# Editing an antibody Fv against a PepSY-domain protein

The target was a peptidase propeptide and YPEB (PepSY) domain-containing protein from Gammaproteobacteria. The site was a glutamate-rich surface formed by two helical stretches and nearby loops.

Target sequence: MKKLIAISCITGLTLTSASAFADNISTEKTTLLVEQGIIMPLETLEEKALAIKPGQITDRDLEQDDGRYEYELDIRQEDGRKWDITLDASSGEAIKIELDD

Starting Fv: VH: EVQLQQSGAELVKPGSSVKISCKTSGDTSTPYDMNWVKQSHGKSLEWIGNILPYSGKARYNQKFKGKATLTVDKSSSTAYIQLNSLTSEDSAVYYCARAVWTPGGGGTWGFDYWGQGTTLTVSS VL: DIVMTQSPASLSASVGDTVTITCRASEFIRIPLTWYQQKQGGSPQLLVYAASNLADAVPSRFSGSGSGTQFSLKINRLQPEDFGTYYCQHYNFDRGAFGGGTKLEIK

Backbone model:
């Protein structure tokens, strides 16, 4: 309870604490979303991200933000550069591609 | 336009192994996975498994675990199926086919492009 | 282990007829069914995806319907070029299964 409130610095939302803004999606819910055709399989989204920026995925997170599902990926390249990539989980389109270094 | 070109027919002896190739040409910007399908004499289609063309991660129909091994060479845009410990029951036409995961719909739209098929005959 | 039961296994019909092919899943499926046409000597070709959407260049006399466990492919005003074998398929990335096929022969 307190951790959700401390993490939830979203003052513009009127929703309850557990769903006030972008939330982590459980493995069970992810499976259901893929089975329902709402999102692409996460491995397919990872394939797309690696085609954009080759390297090693060091972090991955599926979130729901403002009515859509987003897949956030951190990719470290061999030269040490780190990229933050956000894909629309339903379409596979890149929303954000940022160099984090 | 996407094309999938498979290697030619194979005639092999029981107990041997074979490797069939599937080369992709044309536009591959749309996310997809590569699938392998067995068509036994005249009729039934069986899904063998799929492989992701960049990462090389593969999934298998339980029936084909130990029989089939899927690999890719991403530098040549070529997927492979290796079939081991061949028997006459492995005689079939083998297809590669891609499943496209397209924007706006969620999930697969089916196997939109197929290779021409590779006939495998296992004969003593 | 999902099983797709397709019927009939074979079907003879005349030019101009309307025919219906059915496919039943052994369990409820959420990802929509796909239909393929295979002409003699050729590879299967995508015909209908997401249960009811026609693939490119497929004539409007083809239609698909259904959900859950029961699906149908309908061909209106059958033409000579429509004969061949039709397959339904369930595919969800982790699993795939084809129906046994329906051979459509023109009388």
């Amino acid at each position: 309870m307190k951790k959700l409130i401390a993490i939830s610095c979203i003052t513009g939302l009127t929703l309850t604490s557990a769903s006030a803004f972008a939330d982590n999606i459980s493995t069970e819910k992810t499976t259901l979303l893929v089975e329902q055709g709402i999102i692409m399989p996460l491995e397919t989204l990872e394939e797309k991200a690696l085609a954009i920026k080759p390297g090693q995925i060091t972090d991955r997170d599926l979130e729901q933000d403002d009515g859509r599902y987003e897949y956030e990926l951190d990719i470290r390249q061999e030269d040490g550069r780190k990229w933050d990539i956000t894909l629309d989980a339903s379409s596979g389109e890149a929303i954000k591609i940022e160099l984090d270094d | 336009e996407v094309q999938l070109q498979q290697s030619g027919a194979e005639l092999v002896k029981p107990g041997s192994s074979v490797k069939i190739s599937c080369k992709t040409s044309g536009d591959t910007s749309t996310p997809y996975d590569m699938n392998w399908v067995k068509q036994s004499h005249g009729k039934s289609l069986e899904w063998i498994g799929n492989i992701l063309p960049y990462s090389g991660k593969a999934r298998y129909n339980q029936k084909f675990k130990g029989k089939a091994t899927l690999t890719v060479d991403k530098s040549s845009s070529t997927a492979y199926i290796q079939l081991n410990s061949l028997t006459s029951e492995d005689s079939a036409v083998y297809y590669c086919a891609r499943a496209v995961w397209t924007p706006g719909g969620g999930g697969t739209w089916g196997f939109d492009y197929w290779g021409q098929g590779t006939t495998l005959t296992v004969s003593s | 282990d999902i099983v797709m039961t397709q019927s009939p296994a074979s079907l003879s019909a005349s030019v101009g007829d309307t025919v219906t092919i059915t496919c039943r899943a052994s369990e409820f499926i959420r990802i929509p069914l796909t239909w393929y046409q295979q002409k003699q000597g050729g590879s299967p070709q995508l015909l209908v995806y997401a249960a009811s959407n026609l693939a490119d260049a497929v004539p409007s006399r083809f239609s698909g319907s259904g959900s859950g466990t029961q699906f149908s492919l309908k061909i209106n005003r059958l033409q000579p070029e429509d004969f061949g074998t039709y397959y339904c398929q369930h595919y969800n990335f982790d699993r795939g299964a084809f129906g046994g096929g329906t051979k459509l022969e023109i009388k």

All structures and binding outcomes described here were computed, and none came from an experiment. Binder residues carry the prefix HC (heavy chain) or LC (light chain), while unprefixed residues belong to the target. Numbering is sequential along each chain.

In the starting model, CDR-H2 hydrogen-bonded to E47 and formed salt bridges with E43 and E46, while CDR-H1 rested against K48. CDR-H3 covered M40, P41, T44 and S91. CDR-L1 met E35 and Q36, and CDR-L3 lay against P41 and E43.

## 1. HC S29N, HC R59N, HC G106L

HC R59 formed the salt bridge with E43, whereas HC S29 only grazed K48 and HC G106 brushed G37 and I38. Predicted binding was essentially unchanged, and the starting design remained the running best. The pose shifted, neither asparagine held a contact, and HC L106 skimmed G37. The bridge therefore seemed dispensable in this setting.

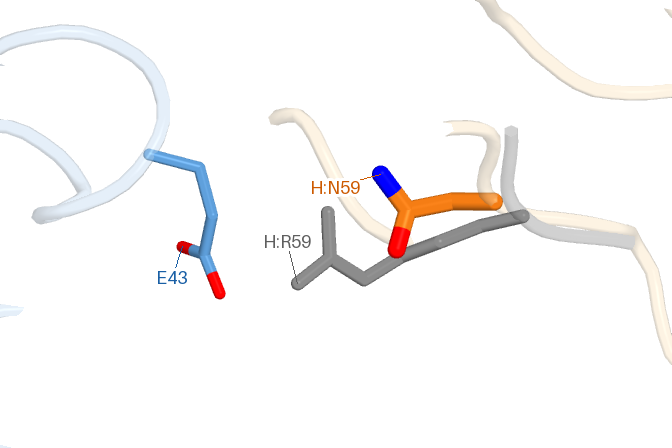
HC R59N beside target E43, with the old side chain gray, the new one orange and target residues blue. Here and below, any dashes link polar atoms that lie close in one sampled model; the description keeps to bonds found in a majority of the models.

## 2. HC Y54F, LC D94Y

HC Y54 lay against E47 and L50, with a backbone hydrogen bond to E47. LC D94, in CDR-L3, had no stable partner. The modelled interface improved, and this mutant became the running best. In a shifted pose, LC Y94 contacted V34, P41 and E43, while HC F54 kept the old contacts and added A51. Replacing an idle carboxylate near an acidic surface with a ring plausibly helped, although neither edit was tested alone.

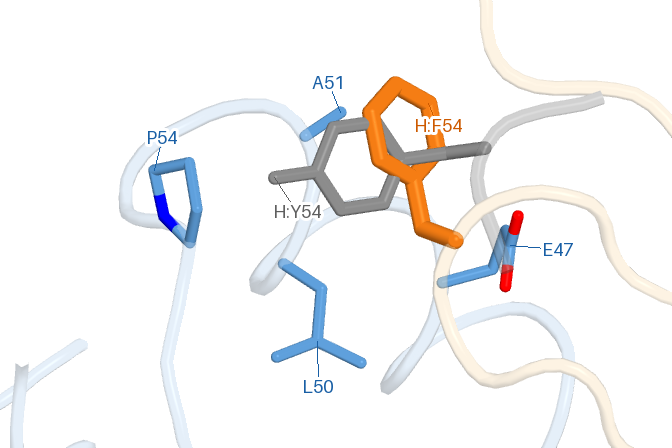
HC Y54F with target E47, L50, A51 and P54.

## 3. HC P31E, LC R30Y, LC F93Y

HC P31 touched E47 and K48, LC R30 touched Q36, and LC F93 covered P41 and E43. By the model, the mutant was about as likely to bind as the running best, and it was not kept. HC E31 formed a salt bridge with K48 but lost E47, LC Y30 added E35, and LC Y93 added T44. These contacts alone did not explain the lack of gain.

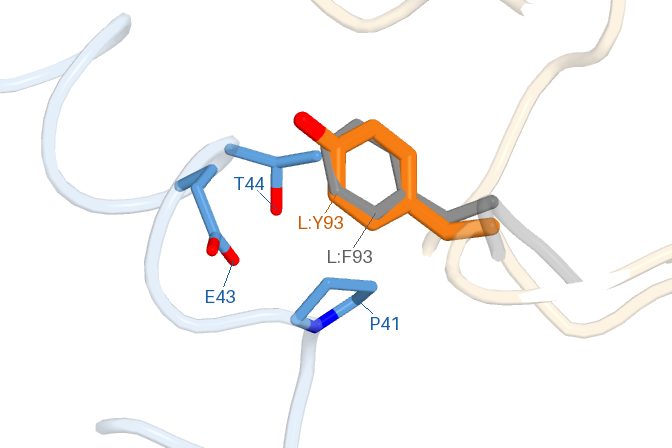
LC F93Y with target P41, E43 and T44.

## 4. HC F54K, HC G105Y, LC N92E

HC F54 sat against E47, L50 and A51, while HC G105 and LC N92 lightly touched S90 and E35, respectively. Predicted binding was greatly reduced, and the edits were dropped. HC K54 retained the same partners, but HC Y105 and LC E92 held none. Lysine may cover the nonpolar L50 and A51 less well than a ring, and the new glutamate may have been repelled by E35.

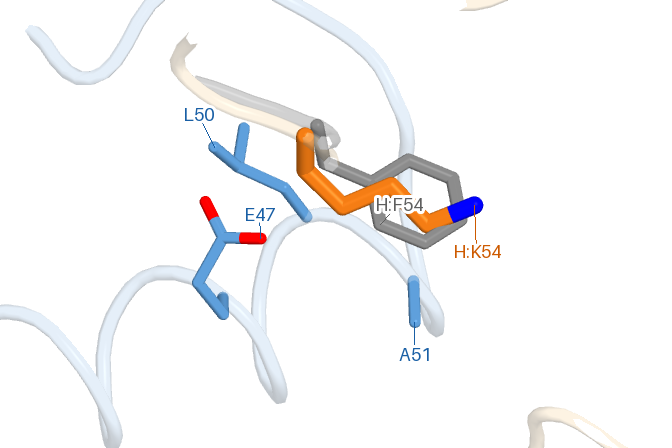
HC F54K with target E47, L50 and A51.

## 5. HC P53Y, HC F54N, HC S55L

These CDR-H2 positions surrounded E47. HC P53 grazed it, HC F54 covered it along with L50 and A51, and HC S55 hydrogen-bonded to it through both backbone and hydroxyl. The modelled interface deteriorated sharply, so the running best stood. The pose shifted, with all three new residues hydrogen-bonding to E47 and HC L55 reaching E43 and L50. These contacts apparently could not make up for losing the ring, the hydroxyl or the proline's rigidity.

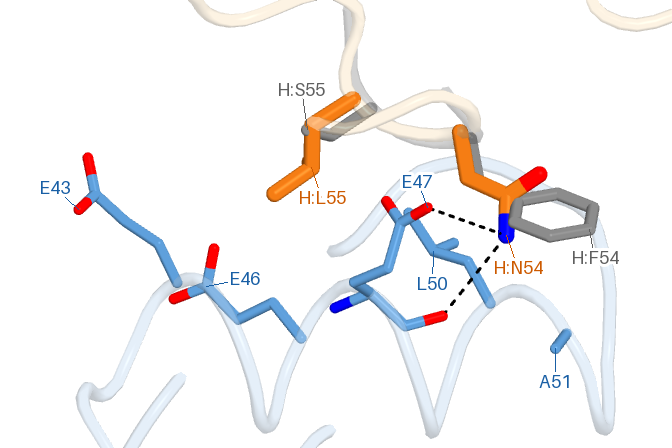
HC F54N and HC S55L with target E43, E46, E47, L50 and A51.

## 6. LC R30Y, LC F93Y

LC R30 rested on Q36, and LC F93 on P41 and E43. Predicted binding improved, and both tyrosines were carried forward. LC Y30 extended to E35 and LC Y93 to T44, although HC R59 lost its bridge to E43. Broader coverage by the rings was the likely benefit. Mutant 3 differed only by HC P31E, which thus appeared to have cancelled the gain, perhaps by placing a negative charge near E47.

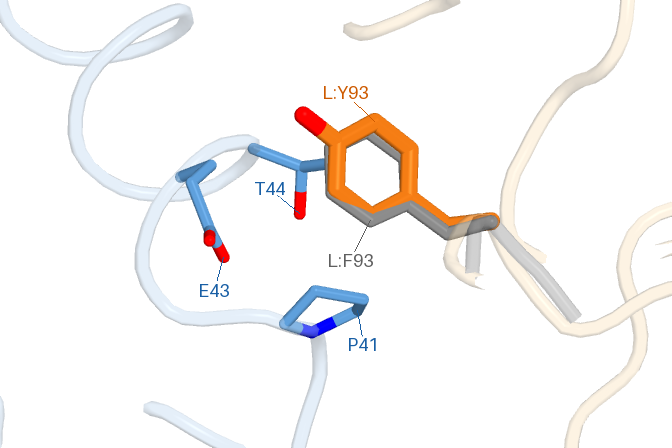
LC F93Y beside target P41, E43 and T44.

## 7. HC P53N, LC Y30L, LC I31S

LC Y30 lay across E35 and Q36. HC P53 made only glancing contact with E47, as did LC I31 with V34, E35 and G37. The model judged this mutant less likely to bind, and it was set aside. LC L30 kept only Q36, the two new polar residues remained peripheral, and HC K57 lost its bridge to E46. Thinner coverage by CDR-L1 may have contributed.

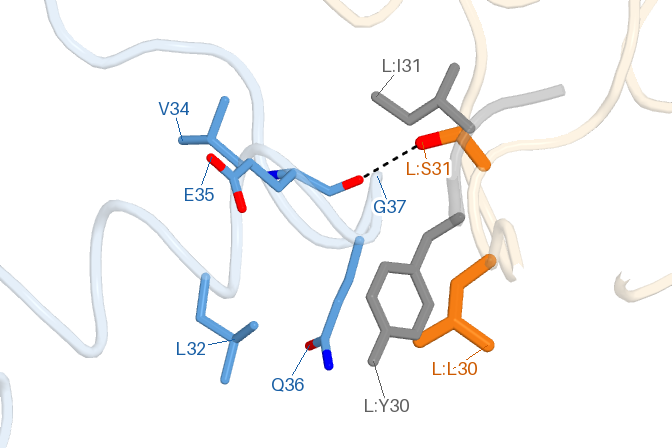
LC Y30L and LC I31S with target L32, V34, E35, Q36 and G37.

## 8. HC L52Y, HC K57V, LC Y30S

HC L52 sat against E43 and E47, HC K57 paired with E46, and LC Y30 covered E35 and Q36. Predicted binding fell steeply, and the running best was retained. No reliable pose emerged, so new contacts could not be assigned. Crowding at HC 52, the missing positive charge and the missing LC ring were all possible causes.

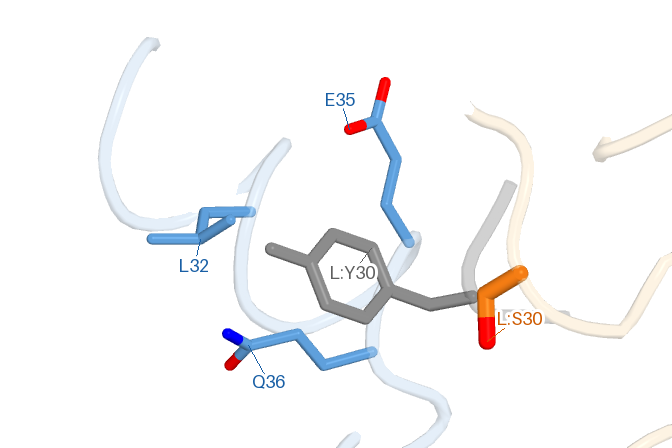
LC Y30S laid onto the earlier design's pose, with target L32, E35 and Q36.

## 9. HC R59N, LC Y93D

HC R59 by now only brushed E43, whereas LC Y93 contacted P41, E43 and T44. The mutant was far less likely to bind, by the model, and was discarded. It could not be placed on the target with confidence. Because HC R59N had been tolerated in mutant 1, suspicion fell mainly on LC Y93D, which would replace a ring with a carboxylate beside E43.

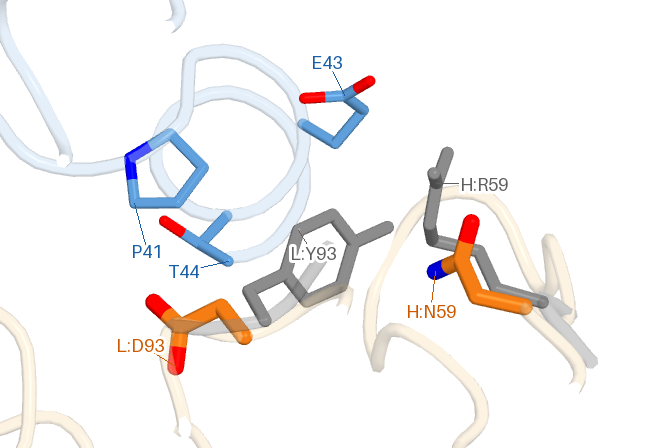
LC Y93D and HC R59N laid onto the earlier design's pose, with target P41, E43 and T44.

## 10. HC S55R, LC Y30L

HC S55 hydrogen-bonded to E47, and LC Y30 leaned on E35 and Q36. Predicted binding stayed about level, leaving the running best in place. HC R55 formed salt bridges with E46 and E47 but approached the like charge of target R60. LC L30 exchanged E35 for I38, and HC K57 switched from E46 to E43. Repulsion and lost packing may have offset the new bridges.

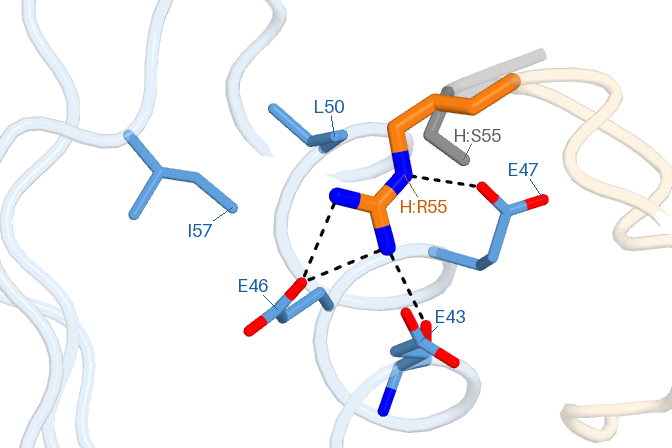
HC S55R with target E43, E46, E47, L50 and I57.

## 11. HC F54K, LC Y30S, LC N92Q

HC F54 covered E47, L50 and A51, LC Y30 covered E35 and Q36, and LC N92 skimmed P41. A large reduction in predicted binding followed, and the edits were rejected. The model gave no dependable pose. Removing a ring from each end of the site probably mattered, though the edits could not be separated.

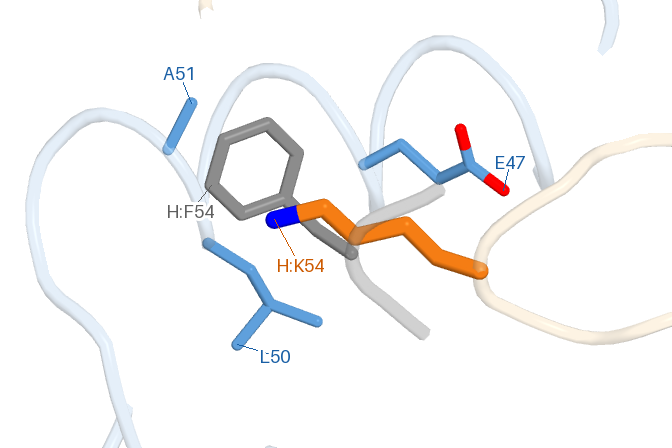
HC F54K shown with target E47, L50 and A51.

## 12. HC F54Y, HC S55T, HC G106Q

HC F54 contacted E47, L50 and A51, HC S55 hydrogen-bonded to E47, and HC G106 grazed G37. Predicted binding improved, making this mutant the running best. HC Y54 kept its backbone bond to E47 but packed only against L50, HC T55 preserved the serine's bonding, and HC Q106 still just reached G37. Elsewhere, HC K57 moved its bridge from E46 to E43, and LC I31 settled against G37. The contacts offered no clear explanation for the gain.

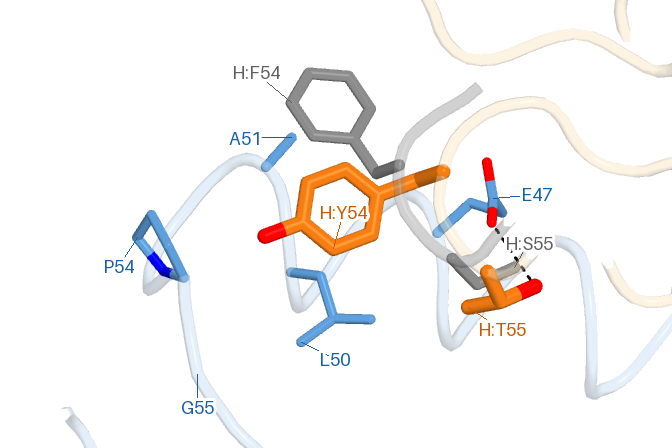
HC F54Y and HC S55T with target E47, L50, A51, P54 and G55.

## 13. HC T102N, HC Q106V, LC Y93I

In CDR-H3, HC T102 lightly touched M40 and S90, and HC Q106 brushed G37. LC Y93 rested on P41 and E43. The modelled interface deteriorated markedly, and nothing was carried forward. LC I93 reached only P41, HC N102 had no lasting contact, and HC V106 remained marginal. HC W101 also lost M40. A branched side chain may fit LC 93 poorly, but disturbance of CDR-H3 was also plausible.

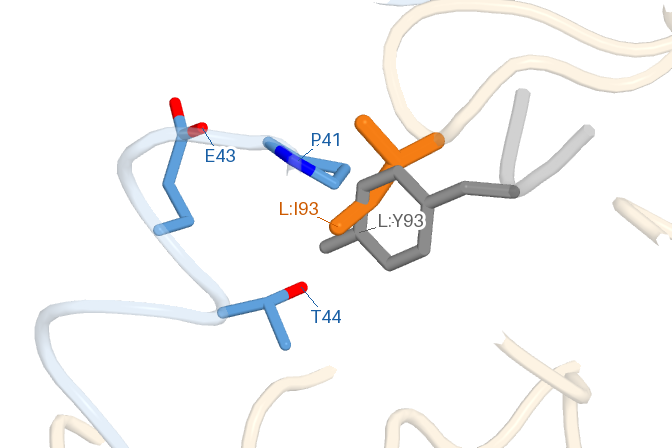
LC Y93I with target P41, E43 and T44.

## 14. HC P31I, HC T55S, HC G105P

HC P31 touched E47 and K48, HC T55 hydrogen-bonded to E47, and HC G105 shared a backbone hydrogen bond with S90. By the model, this mutant was more likely to bind, and it became the running best. HC I31 lay against K48 and A51, and HC S55 maintained the bonds to E47. HC P105 gave up S90 and grazed G37, while HC W109 gained T44. Better nonpolar packing by CDR-H1 or a stiffer CDR-H3 could have accounted for the improvement.

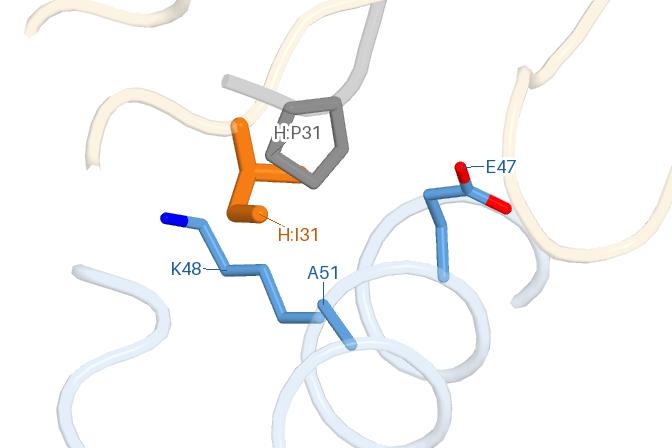
HC P31I with target E47, K48 and A51.

## 15. HC L52F, LC Y94F

HC L52 contacted E43 and E47. LC Y94 covered V34, P41 and E43 and hydrogen-bonded to E43. Predicted binding was reduced, and the running best held. Lacking the hydroxyl, LC F94 lay against T31, V34 and E35 instead. HC F52 added T44, but HC Y54 and HC S55 each lost hydrogen bonding to E47. The hydroxyl may have anchored the LC ring, and the bulkier HC residue may have displaced CDR-H2.

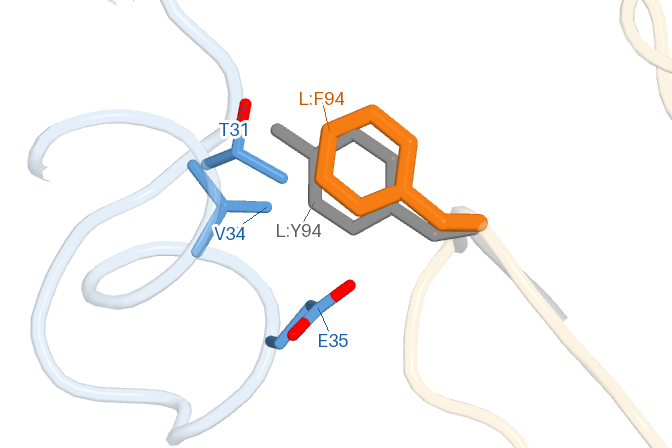
LC Y94F with target T31, V34 and E35, the old binder laid onto the new pose.

## 16. HC I31P, HC L52F, LC Y94D

HC I31 touched K48 and A51, HC L52 touched E43 and E47, and LC Y94 engaged V34, P41 and E43. The modelled interface deteriorated severely, and the mutant was dropped. LC D94 found no stable partner, HC P31 kept only K48, and HC F52 again added T44. Since mutant 15 shared HC L52F, the larger loss pointed to the aspartate, the proline or both.

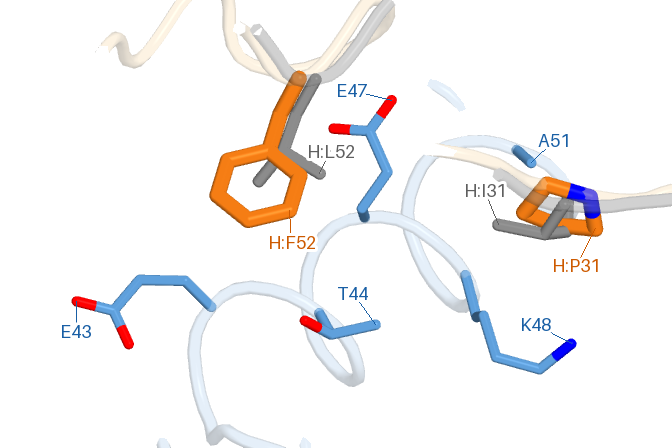
HC L52F and HC I31P with target E43, T44, E47, K48 and A51.

## 17. HC Y54G, LC Y30R, LC Y93F

HC Y54 covered E47, L50 and A51, LC Y30 met E35 and Q36, and LC Y93 spanned P41, E43 and T44. Predicted binding declined, and the edits were not adopted. HC G54 kept only the backbone bond to E47, LC R30 only Q36, and LC F93 only P41. Neighbouring LC Y94 lost P41 and its hydrogen bond to E43. Reduced aromatic coverage across the site was the likely cause.

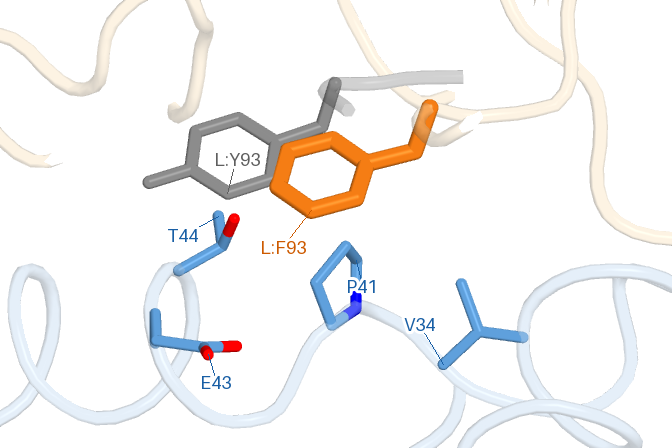
LC Y93F with target V34, P41, E43 and T44.

## The overall best design

Mutant 14 was the overall best, with a confidently modelled interface and predicted binding far above that of the start. Its net edits were HC P31I, HC G105P, HC G106Q, LC R30Y, LC F93Y and LC D94Y.

Final Fv: VH: EVQLQQSGAELVKPGSSVKISCKTSGDTSTIYDMNWVKQSHGKSLEWIGNILPYSGKARYNQKFKGKATLTVDKSSSTAYIQLNSLTSEDSAVYYCARAVWTPGPQGTWGFDYWGQGTTLTVSS VL: DIVMTQSPASLSASVGDTVTITCRASEFIYIPLTWYQQKQGGSPQLLVYAASNLADAVPSRFSGSGSGTQFSLKINRLQPEDFGTYYCQHYNYYRGAFGGGTKLEIK

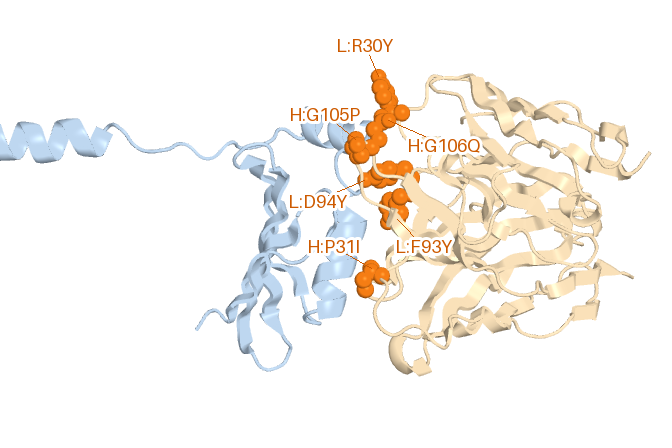
The whole final complex, with the target pale blue, the binder pale orange and side chains that differ from the start as orange spheres.

## What this target wants from a binder

On the light chain, the predictions favored tyrosines: LC 30 over E35 and Q36, LC 93 over P41, E43 and T44, and LC 94 over V34 and P41 with a hydrogen bond to E43.

Around E47, they favored leucine at HC 52, an aromatic ring at HC 54 and a small hydroxyl residue at HC 55. These were flanked by HC I31 against K48 and A51, and by HC K57 paired with a glutamate. In CDR-H3, HC W101 covered G37, I39 and M40, and HC W109 covered P41 and T44, although neither was varied. HC Q106 and HC G107 hydrogen-bonded to the target backbone at Q36 and G37.

Although the site was acidic, extra salt bridges did not reliably improve predicted binding. Most edits were tested in groups, so single-position preferences remain inferences. Within that limit, the predictions favored avoiding acidic residues at LC 92 to 94 and HC 31, aromatic bulk at HC 52, and non-aromatic replacements at HC 54, LC 30, LC 93 and LC 94.